Researcher: The target is a bacterial transcription elongation factor GreA/GreB C-terminal domain-containing protein.

Target sequence: MGYFLEKDMAVLEARIQETIEKLRKVGTELRTAVTQSSETWHDNFGFENAQQQARLLGQRLQDLEHIRKNATIIPLPKNVITVAIGHTVTVRDLETNSIQTFQIGSHITFTKNTISYASPLGALFLGKGIGQQIKGMIGSKEREFKVIEIW

Starting minibinder: NEEIRRLAEKAAQALADESEELGGPIPLFFWDEYDELREANPELGEEFLKAAKKLMPEVVKRYY

The two are predicted to dock like this:
């Protein structure tokens, strides 16, 4: 099960439709290749590439549809007291003393400035308040942050 | 060729580094990078897949 903001659900639906359209185009390529290469089947590398793409796109579509089926739409957060899905947070990385700003997003995210609430990094901040110091493992490193602002 | 392999390895490493910063691989970004590289040059896409399989096997083995 995964939580989605309404805007991100719309993007997920668009990606599903995009994947369906890519599959339709590959299907057209396969029909054209079969028709044009009936006399030279053994050398049709375009046909083999189209078959591979159909399998890959089919698996992607299945995964996207599974995510959609198990998705729960949630409302935007009502306040900025603790970090919730949809908030933008500004944090200080206490090891480097650098400032970082990112959005806590839906179960899957579609932009690099947004971090999924379900990712290890995103999960560290969920439910945290301004001024709170947070420590956790991110990849192979232990990281420590302080929440500076929520908006 | 050698330049294609080098470029593919660089792209795969950049994605792996980004995934490490977030704490895990991101299948959607992998798909988009692969599609873009393959569209530009099929050999570049295939070399990217080989490099990505070594760096992020969990994402790649599910789909490729």
């Amino acid at each position: 099960m995964g939580y989605f903001l309404e805007k991100d659900m719309a993007v997920l639906e668009a990606r599903i439709q995009e994947t369906i359209e890519k599959l339709r185009k590959v299907g057209t390529e396969l029909r054209t290749a079969v028709t044009q290469s009936s006399e030279t089947w053994h050398d049709n590398f375009g046909f083999e590439n189209a078959q591979q793409q159909a399998r890959l796109l089919g698996q992607r579509l299945q995964d996207l549809e599974h995510i959609r089926k198990n998705a729960t739409i949630i409302p935007l957060p009502k306040n900025v007291i603790t970090v919730a899905i949809g908030h933008t947070v500004t944090v200080r990385d206490l090891e480097t003393n650098s400032i970082q700003t990112f959005q806590i997003g839906s179960h899957i995210t579609f932009t690099k400035n947004t971090i999924s609430y379900a990712s290890p990094l995103g999960a560290l901040f969920l439910g945290k308040g301004i001024g709170q110091q947070i420590k956790g493992m991110i990849g192979s490193k232990e990281r420590e942050f302080k929440v500076i602002e929520i908006w | 060729n050698e330049e294609i392999r080098r470029l593919a390895e660089k792209a795969a490493q950049a994605l792996a580094d980004e995934s490490e910063e977030l704490g895990g691989p991101i299948p959607l970004f992998f798909w988009d990078e692969y599609d873009e590289l393959r569209e530009a040059n099929p050999e570049l896409g295939e070399e990217f897949l080989k490099a990505a399989k070594k760096l992020m096997p969990e994402v790649v083995k599910r789909y490729y």

Modeller: Every structure and outcome here is a computed prediction, not a laboratory measurement.

Researcher: The binder's loop residue Ile26 has no steady target contact. Is p.Ile26Val predicted to bind more strongly?

Modeller: Yes, it appears so, and it becomes the reference. Val26 makes no steady contact either, but binder Glu21 gains a salt bridge with target Arg143. Any benefit is probably indirect.

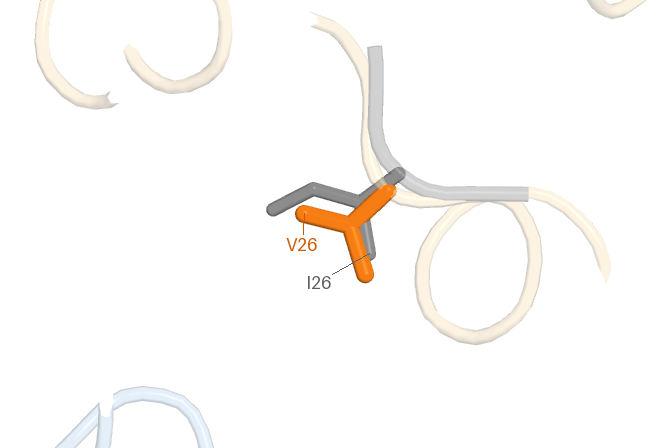
Close-up of p.Ile26Val, with old side chains gray, new ones orange and target residues blue, though none is near enough to draw here. These views use one predicted model apiece and draw its polar contacts as dashes; only those that persist from model to model count as bonds in the text.

Researcher: Binder Arg38 in helix 2 packs against target Gln53, while Val59 in helix 4 has no steady partner. Does p.Arg38Glu/p.Val59Ile improve the binder?

Modeller: It appears not; predicted binding worsens. Glu38 keeps that packing and hydrogen-bonds to target Asn49, Ile59 finds no partner, and binder Glu21 loses its bridge. Neither mutation can be blamed alone.

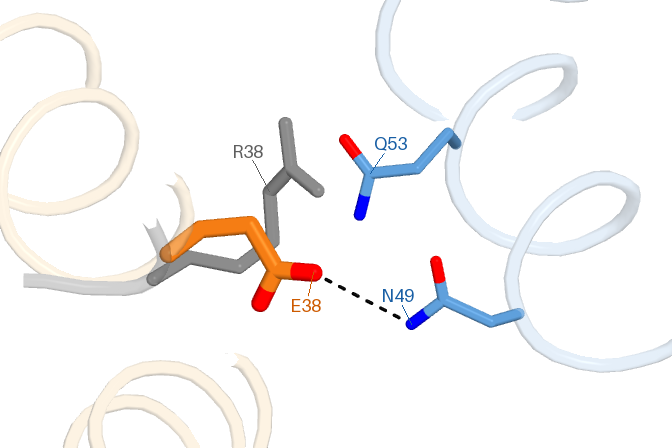
The p.Arg38Glu site with target Asn49 and Gln53.

Researcher: Binder Ser19 in helix 1 lacks a steady contact. Which way does p.Ser19Asn shift affinity?

Modeller: Downward, in the prediction. Asn19 gains no partner. Binder Leu28 picks up target Ile108, but binder Glu18, Glu20 and Leu22 lose packing. Asparagine suits helices poorly and may unsettle this stretch.

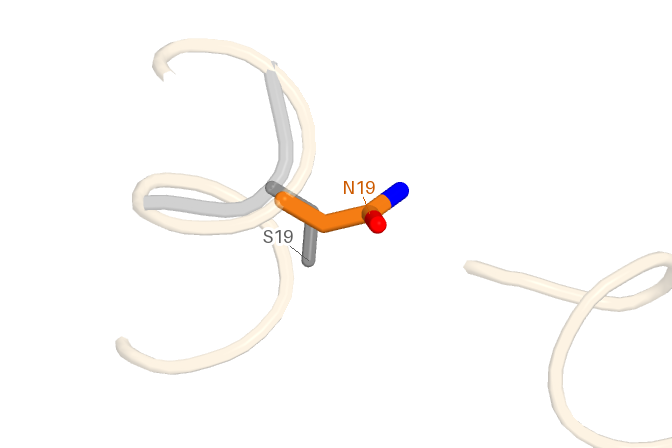
The p.Ser19Asn site, with no target residue close enough to draw.

Researcher: Binder Glu18 forms a salt bridge with target Lys112, and Trp31 in helix 2 rests against target Arg60 and Leu64. Is p.Glu18Tyr/p.Trp31Phe stronger or weaker than the reference?

Modeller: Much weaker, as predicted, with no reliable placement on the target. Losing the charge, shrinking the ring or both could be responsible.

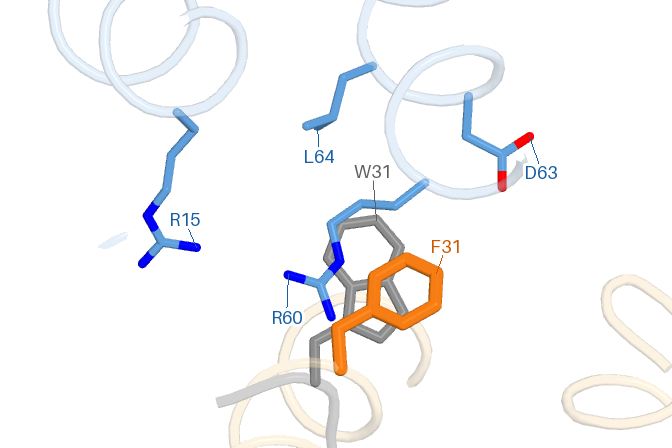
The p.Trp31Phe site with target Arg15, Arg60, Asp63 and Leu64.

Researcher: Binder Asp32 in helix 2 makes a salt bridge with target Arg15. Is p.Asp32His predicted to bind more strongly?

Modeller: No, it appears far weaker, and its position is uncertain. Histidine cannot supply the negative charge that presumably holds the arginine.

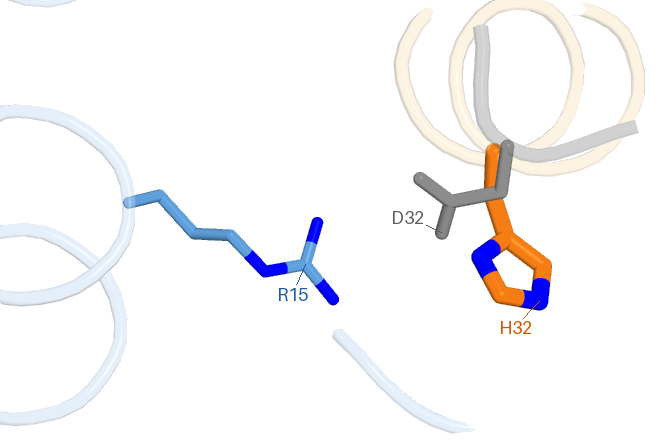
The p.Asp32His site with target Arg15.

Researcher: Binder Leu28, also in helix 2, packs against target Arg15 and Phe110. Is p.Leu28Asp an improvement?

Modeller: It appears not; predicted binding worsens sharply, and no dependable complex emerges. Despite the nearby arginine, burying a charge against phenylalanine is probably costly.

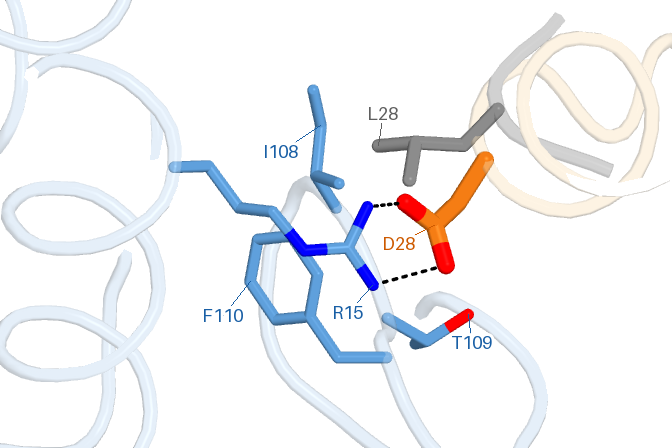
The p.Leu28Asp site with target Arg15, Ile108, Thr109 and Phe110.

Researcher: Binder Asp35 in helix 2 forms salt bridges with target Lys22 and Arg60. Where does p.Asp35Glu move affinity?

Modeller: Steeply downward in the prediction, leaving the binding geometry unresolved. The charge is unchanged, so the extra methylene may put the carboxylate out of position.

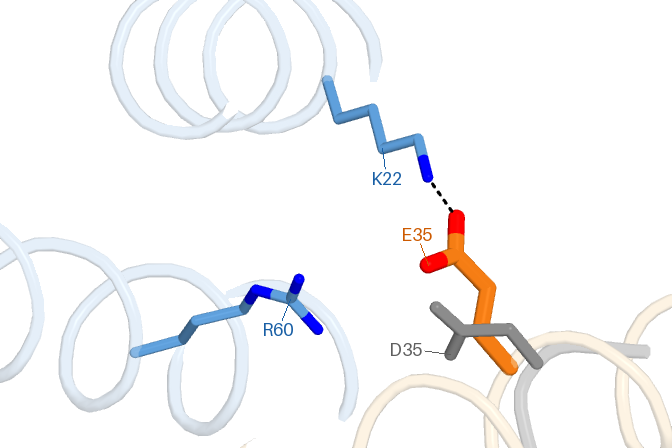
The p.Asp35Glu site with target Lys22 and Arg60.

Researcher: Binder Glu20 in helix 1 lies against target Gly139 and hydrogen-bonds to target Ser140, including its backbone. Is p.Glu20Arg stronger or weaker?

Modeller: Weaker, by prediction. Arg20 only grazes target Ile138, probably because arginine cannot accept the hydrogen bonds that glutamate did.

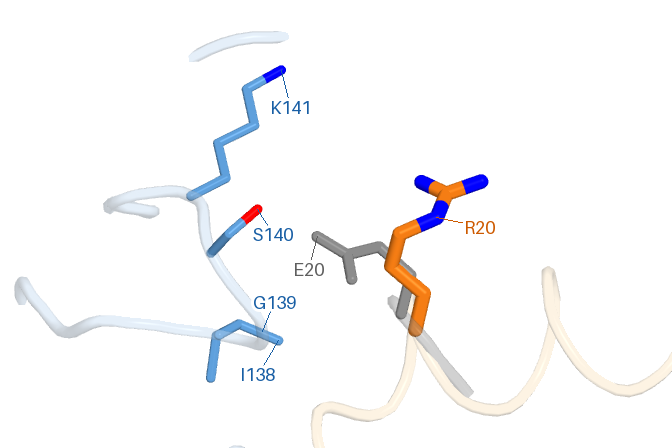
The p.Glu20Arg site with target Ile138, Gly139, Ser140 and Lys141.

Researcher: Back to binder Asp32, the partner of target Arg15. Is p.Asp32Tyr predicted to bind more strongly?

Modeller: No, it appears much weaker and cannot be placed with confidence. As with histidine, a bulky ring seems a poor substitute for a small acid.

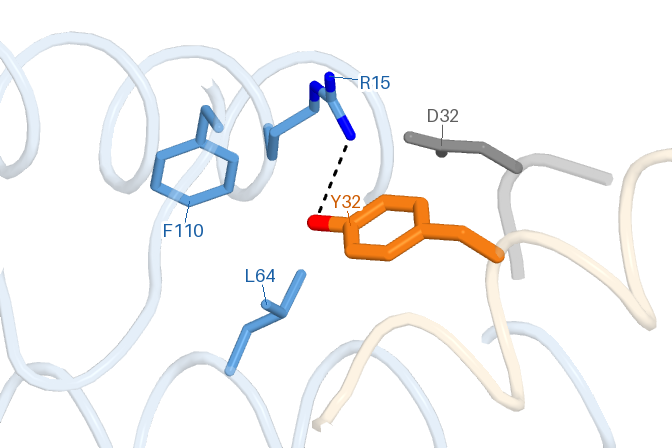
The p.Asp32Tyr site with target Arg15, Leu64 and Phe110.

Researcher: Binder Trp31 covers target Arg60 and Leu64. Does p.Trp31His improve the binder?

Modeller: It appears not; predicted binding is about the same. His31 packs on Arg60 alone, so a smaller flat ring may suffice. Binder Glu21 gains contacts with target Leu121 and Ile138, while binder Glu20 and Leu22 lose hydrogen bonds.

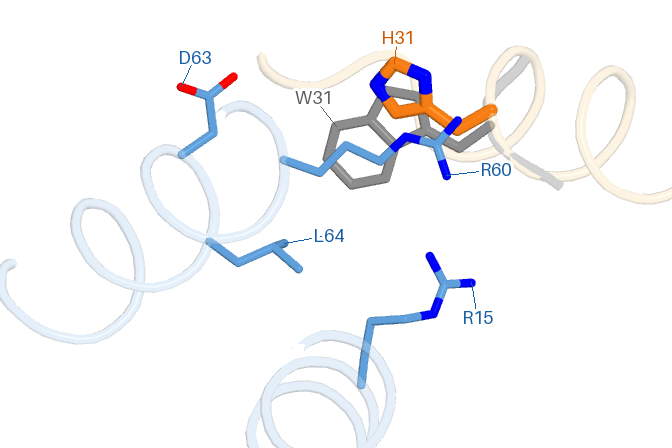
The p.Trp31His site with target Arg15, Arg60, Asp63 and Leu64.

Researcher: Binder Phe29 in helix 2 packs against target Thr111 and Lys112, and Asp32 pairs with target Arg15. Which way does p.Phe29Leu/p.Asp32Asn shift affinity?

Modeller: Far downward, as modelled, with no trustworthy arrangement. That fits a need for charge at binder position 32, though losing the phenylalanine ring could also contribute.

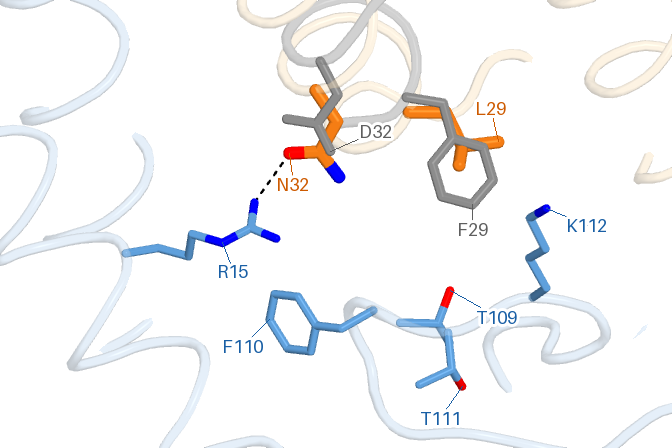
The p.Phe29Leu/p.Asp32Asn sites with target Arg15, Thr109, Phe110, Thr111 and Lys112.

Researcher: Binder Glu21 in helix 1 has its salt bridge with target Arg143. Is p.Glu21Gln stronger or weaker?

Modeller: Neither; it is predicted to be about on par. Gln21 brushes target Gln100, Leu121, Ile138 and Arg143. Binder Tyr64 gains a hydrogen bond to target Arg60, and binder Tyr34 leaves target Leu56. The bridge seems dispensable here.

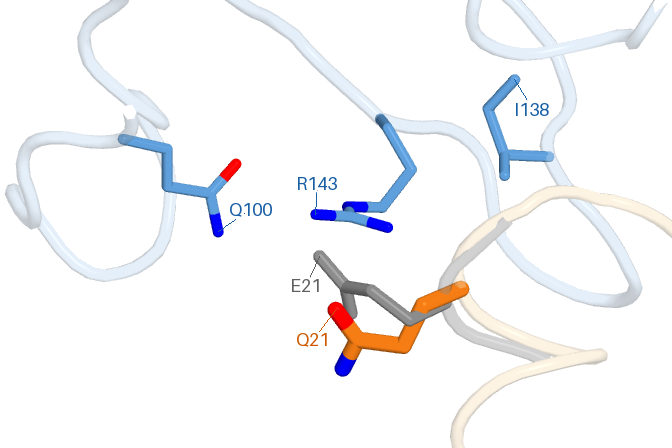
The p.Glu21Gln site with target Gln100, Ile138 and Arg143.

Researcher: Take binder Trp31 again, against target Arg60 and Leu64. Is p.Trp31Gly predicted to bind more strongly?

Modeller: No, it appears far weaker, with no convincing fit. Glycine removes the packing surface and may also loosen helix 2.

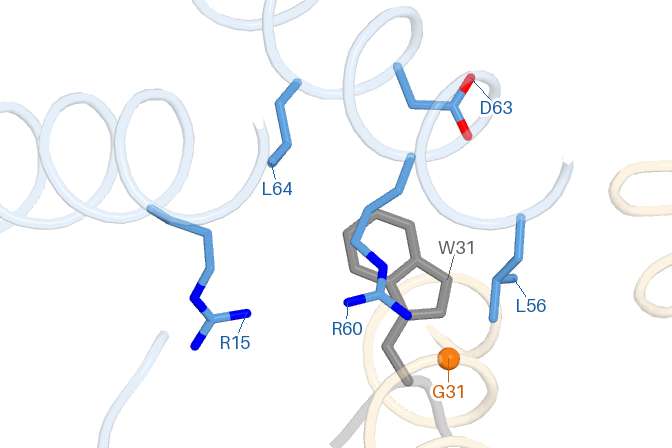
The p.Trp31Gly site with target Arg15, Leu56, Arg60, Asp63 and Leu64.

Researcher: Binder Tyr63 in helix 4 packs against target Gln59 and hydrogen-bonds to target Asp63. Is p.Tyr63Phe an improvement?

Modeller: It appears not; predicted binding worsens. Phe63 only skims target Leu56, Gln59 and Asp63, and binder Glu21 loses its bridge. The hydroxyl probably anchors the ring.

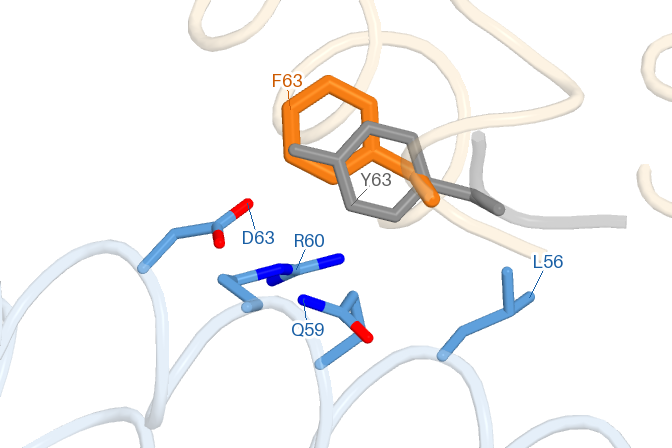
The p.Tyr63Phe site with target Leu56, Gln59, Arg60 and Asp63.

Researcher: Binder Arg38 leans on target Gln53. Where does p.Arg38Asn move affinity?

Modeller: In neither direction; predicted affinity is essentially unchanged. Asn38 hydrogen-bonds to target Asn49 and Gln53, perhaps compensating for the lost packing. Binder Pro42 and Leu49 gain packing on target Phe45 and Gln52, while binder Tyr64 leaves target Leu56.

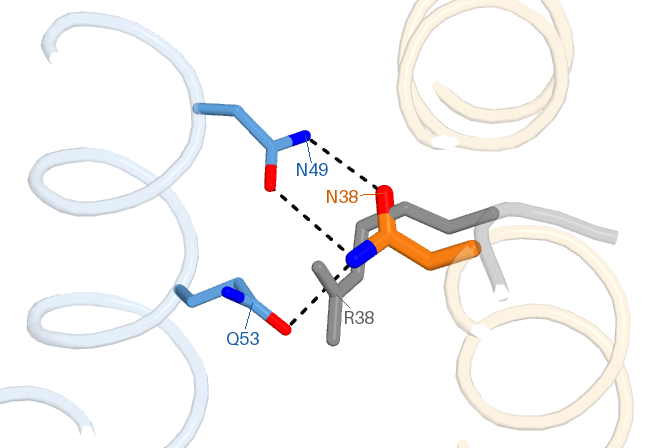
The p.Arg38Asn site with target Asn49 and Gln53.

Researcher: With binder Trp31 still on target Arg60 and Leu64, is p.Trp31Gln stronger or weaker?

Modeller: Much weaker, the prediction says, and the complex is poorly defined. Histidine was tolerated, so the likely problem is the missing rigid ring rather than polarity.

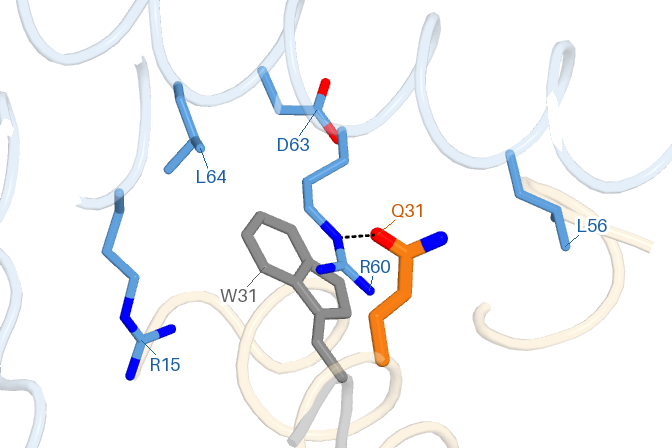
The p.Trp31Gln site with target Arg15, Leu56, Arg60, Asp63 and Leu64.

Researcher: Binder Glu20 contacts target Gly139 and Ser140. Is p.Glu20Asn predicted to bind more strongly?

Modeller: No, it appears weaker. Asn20 merely brushes target Ile138, and binder Glu21 loses its bridge, although binder Tyr64 gains a hydrogen bond to target Arg60. Like arginine, asparagine misses Ser140, suggesting that glutamate's reach and charge both help.

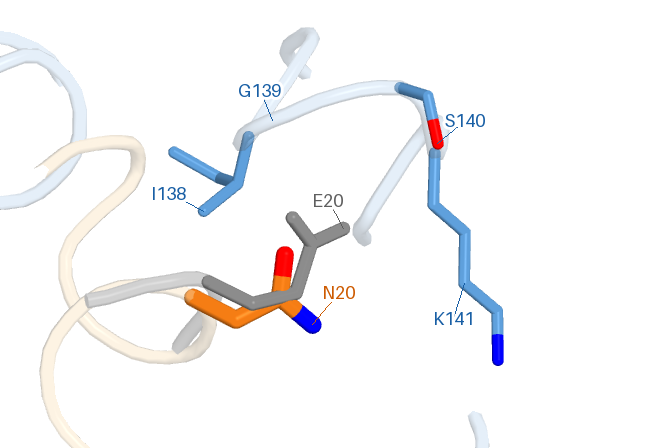
The p.Glu20Asn site with target Ile138, Gly139, Ser140 and Lys141.

Researcher: Neither binder Glu36 in helix 2 nor Val59 in helix 4 steadily touches the target. Does p.Glu36Lys/p.Val59Ile improve the binder?

Modeller: It appears so; predicted binding improves greatly, making this the new reference. Neither new residue makes a steady contact. Binder Glu21 gains packing on target Leu121 and Ile138 and a backbone hydrogen bond with Leu121, while binder Glu20 releases target Gly139 and Ser140. A similar shift brought no gain with p.Trp31His, so contacts do not explain the result. Neither mutation was tried alone.

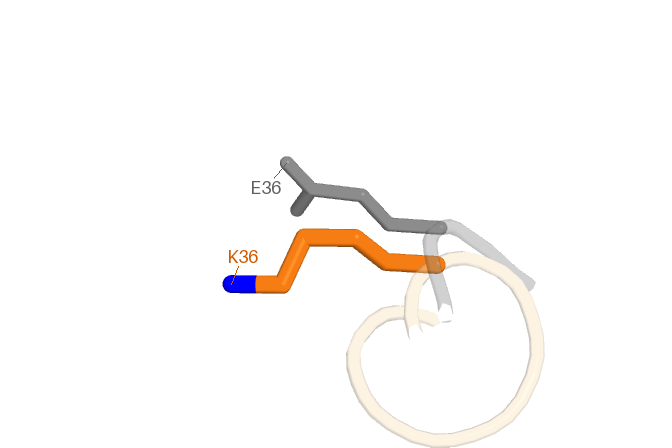
The p.Glu36Lys site, with no target residue close enough to draw.

Researcher: Binder Glu21 now engages target Leu121, Ile138 and Arg143, and Phe29 packs against target Phe110, Thr111 and Lys112. Which way does p.Glu21Lys/p.Phe29Tyr shift affinity?

Modeller: Downward, in the prediction. Lys21 barely reaches those partners, perhaps repelled by Arg143. Tyr29 keeps Thr111 and Lys112 and hydrogen-bonds to the Thr111 backbone, but loses Phe110. Binder Glu20 and Leu22 regain hydrogen bonds, while binder Pro25 leaves target Ile67, His107 and Ile108. Either mutation could be responsible.

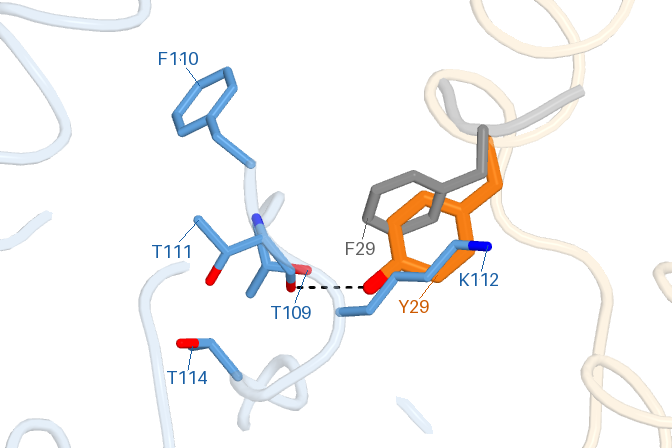
The p.Phe29Tyr site with target Thr109, Phe110, Thr111, Lys112 and Thr114.

Researcher: Which design is best overall?

Modeller: The one carrying p.Ile26Val/p.Glu36Lys/p.Val59Ile, predicted to bind far better than the start, with a confidently modelled interface.

Its sequence is: NEEIRRLAEKAAQALADESEELGGPVPLFFWDEYDKLREANPELGEEFLKAAKKLMPEIVKRYY

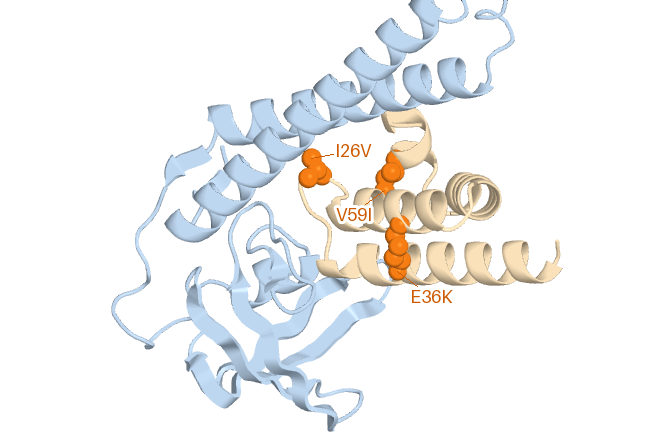
The whole final complex, with the target pale blue, the binder pale orange and the mutated side chains as orange spheres.

Researcher: What does this target want from a binder?

Modeller: The predictions favor a helix 2 that combines packing with short acids. On the binder, that means hydrophobic Leu28 against target Phe110, tryptophan or histidine at 31 against target Arg60, and aspartates at 32 and 35 facing target Arg15 and Arg60. In helix 4, they favor Tyr63, with its hydroxyl for target Asp63.

The final model also sets binder Pro25 and Val26 against target Ile67 and Ile108, and binder Phe29 against the target's Phe110 loop. Binder Glu18 and Arg62 pair with target Lys112 and Asp63. None of these binder residues was replaced on its own, so their individual importance is uncertain.

Binder positions 21 and 38 tolerate glutamine and asparagine, respectively. The predictions argue against aspartate at 28, glycine or glutamine at 31, losing the charge at 32, lengthening Asp35, and replacing Ser19 with asparagine or Glu20 with arginine or asparagine. Both predicted gains came from positions with no steady target contact at the time, so residues outside the direct contacts deserve attention too.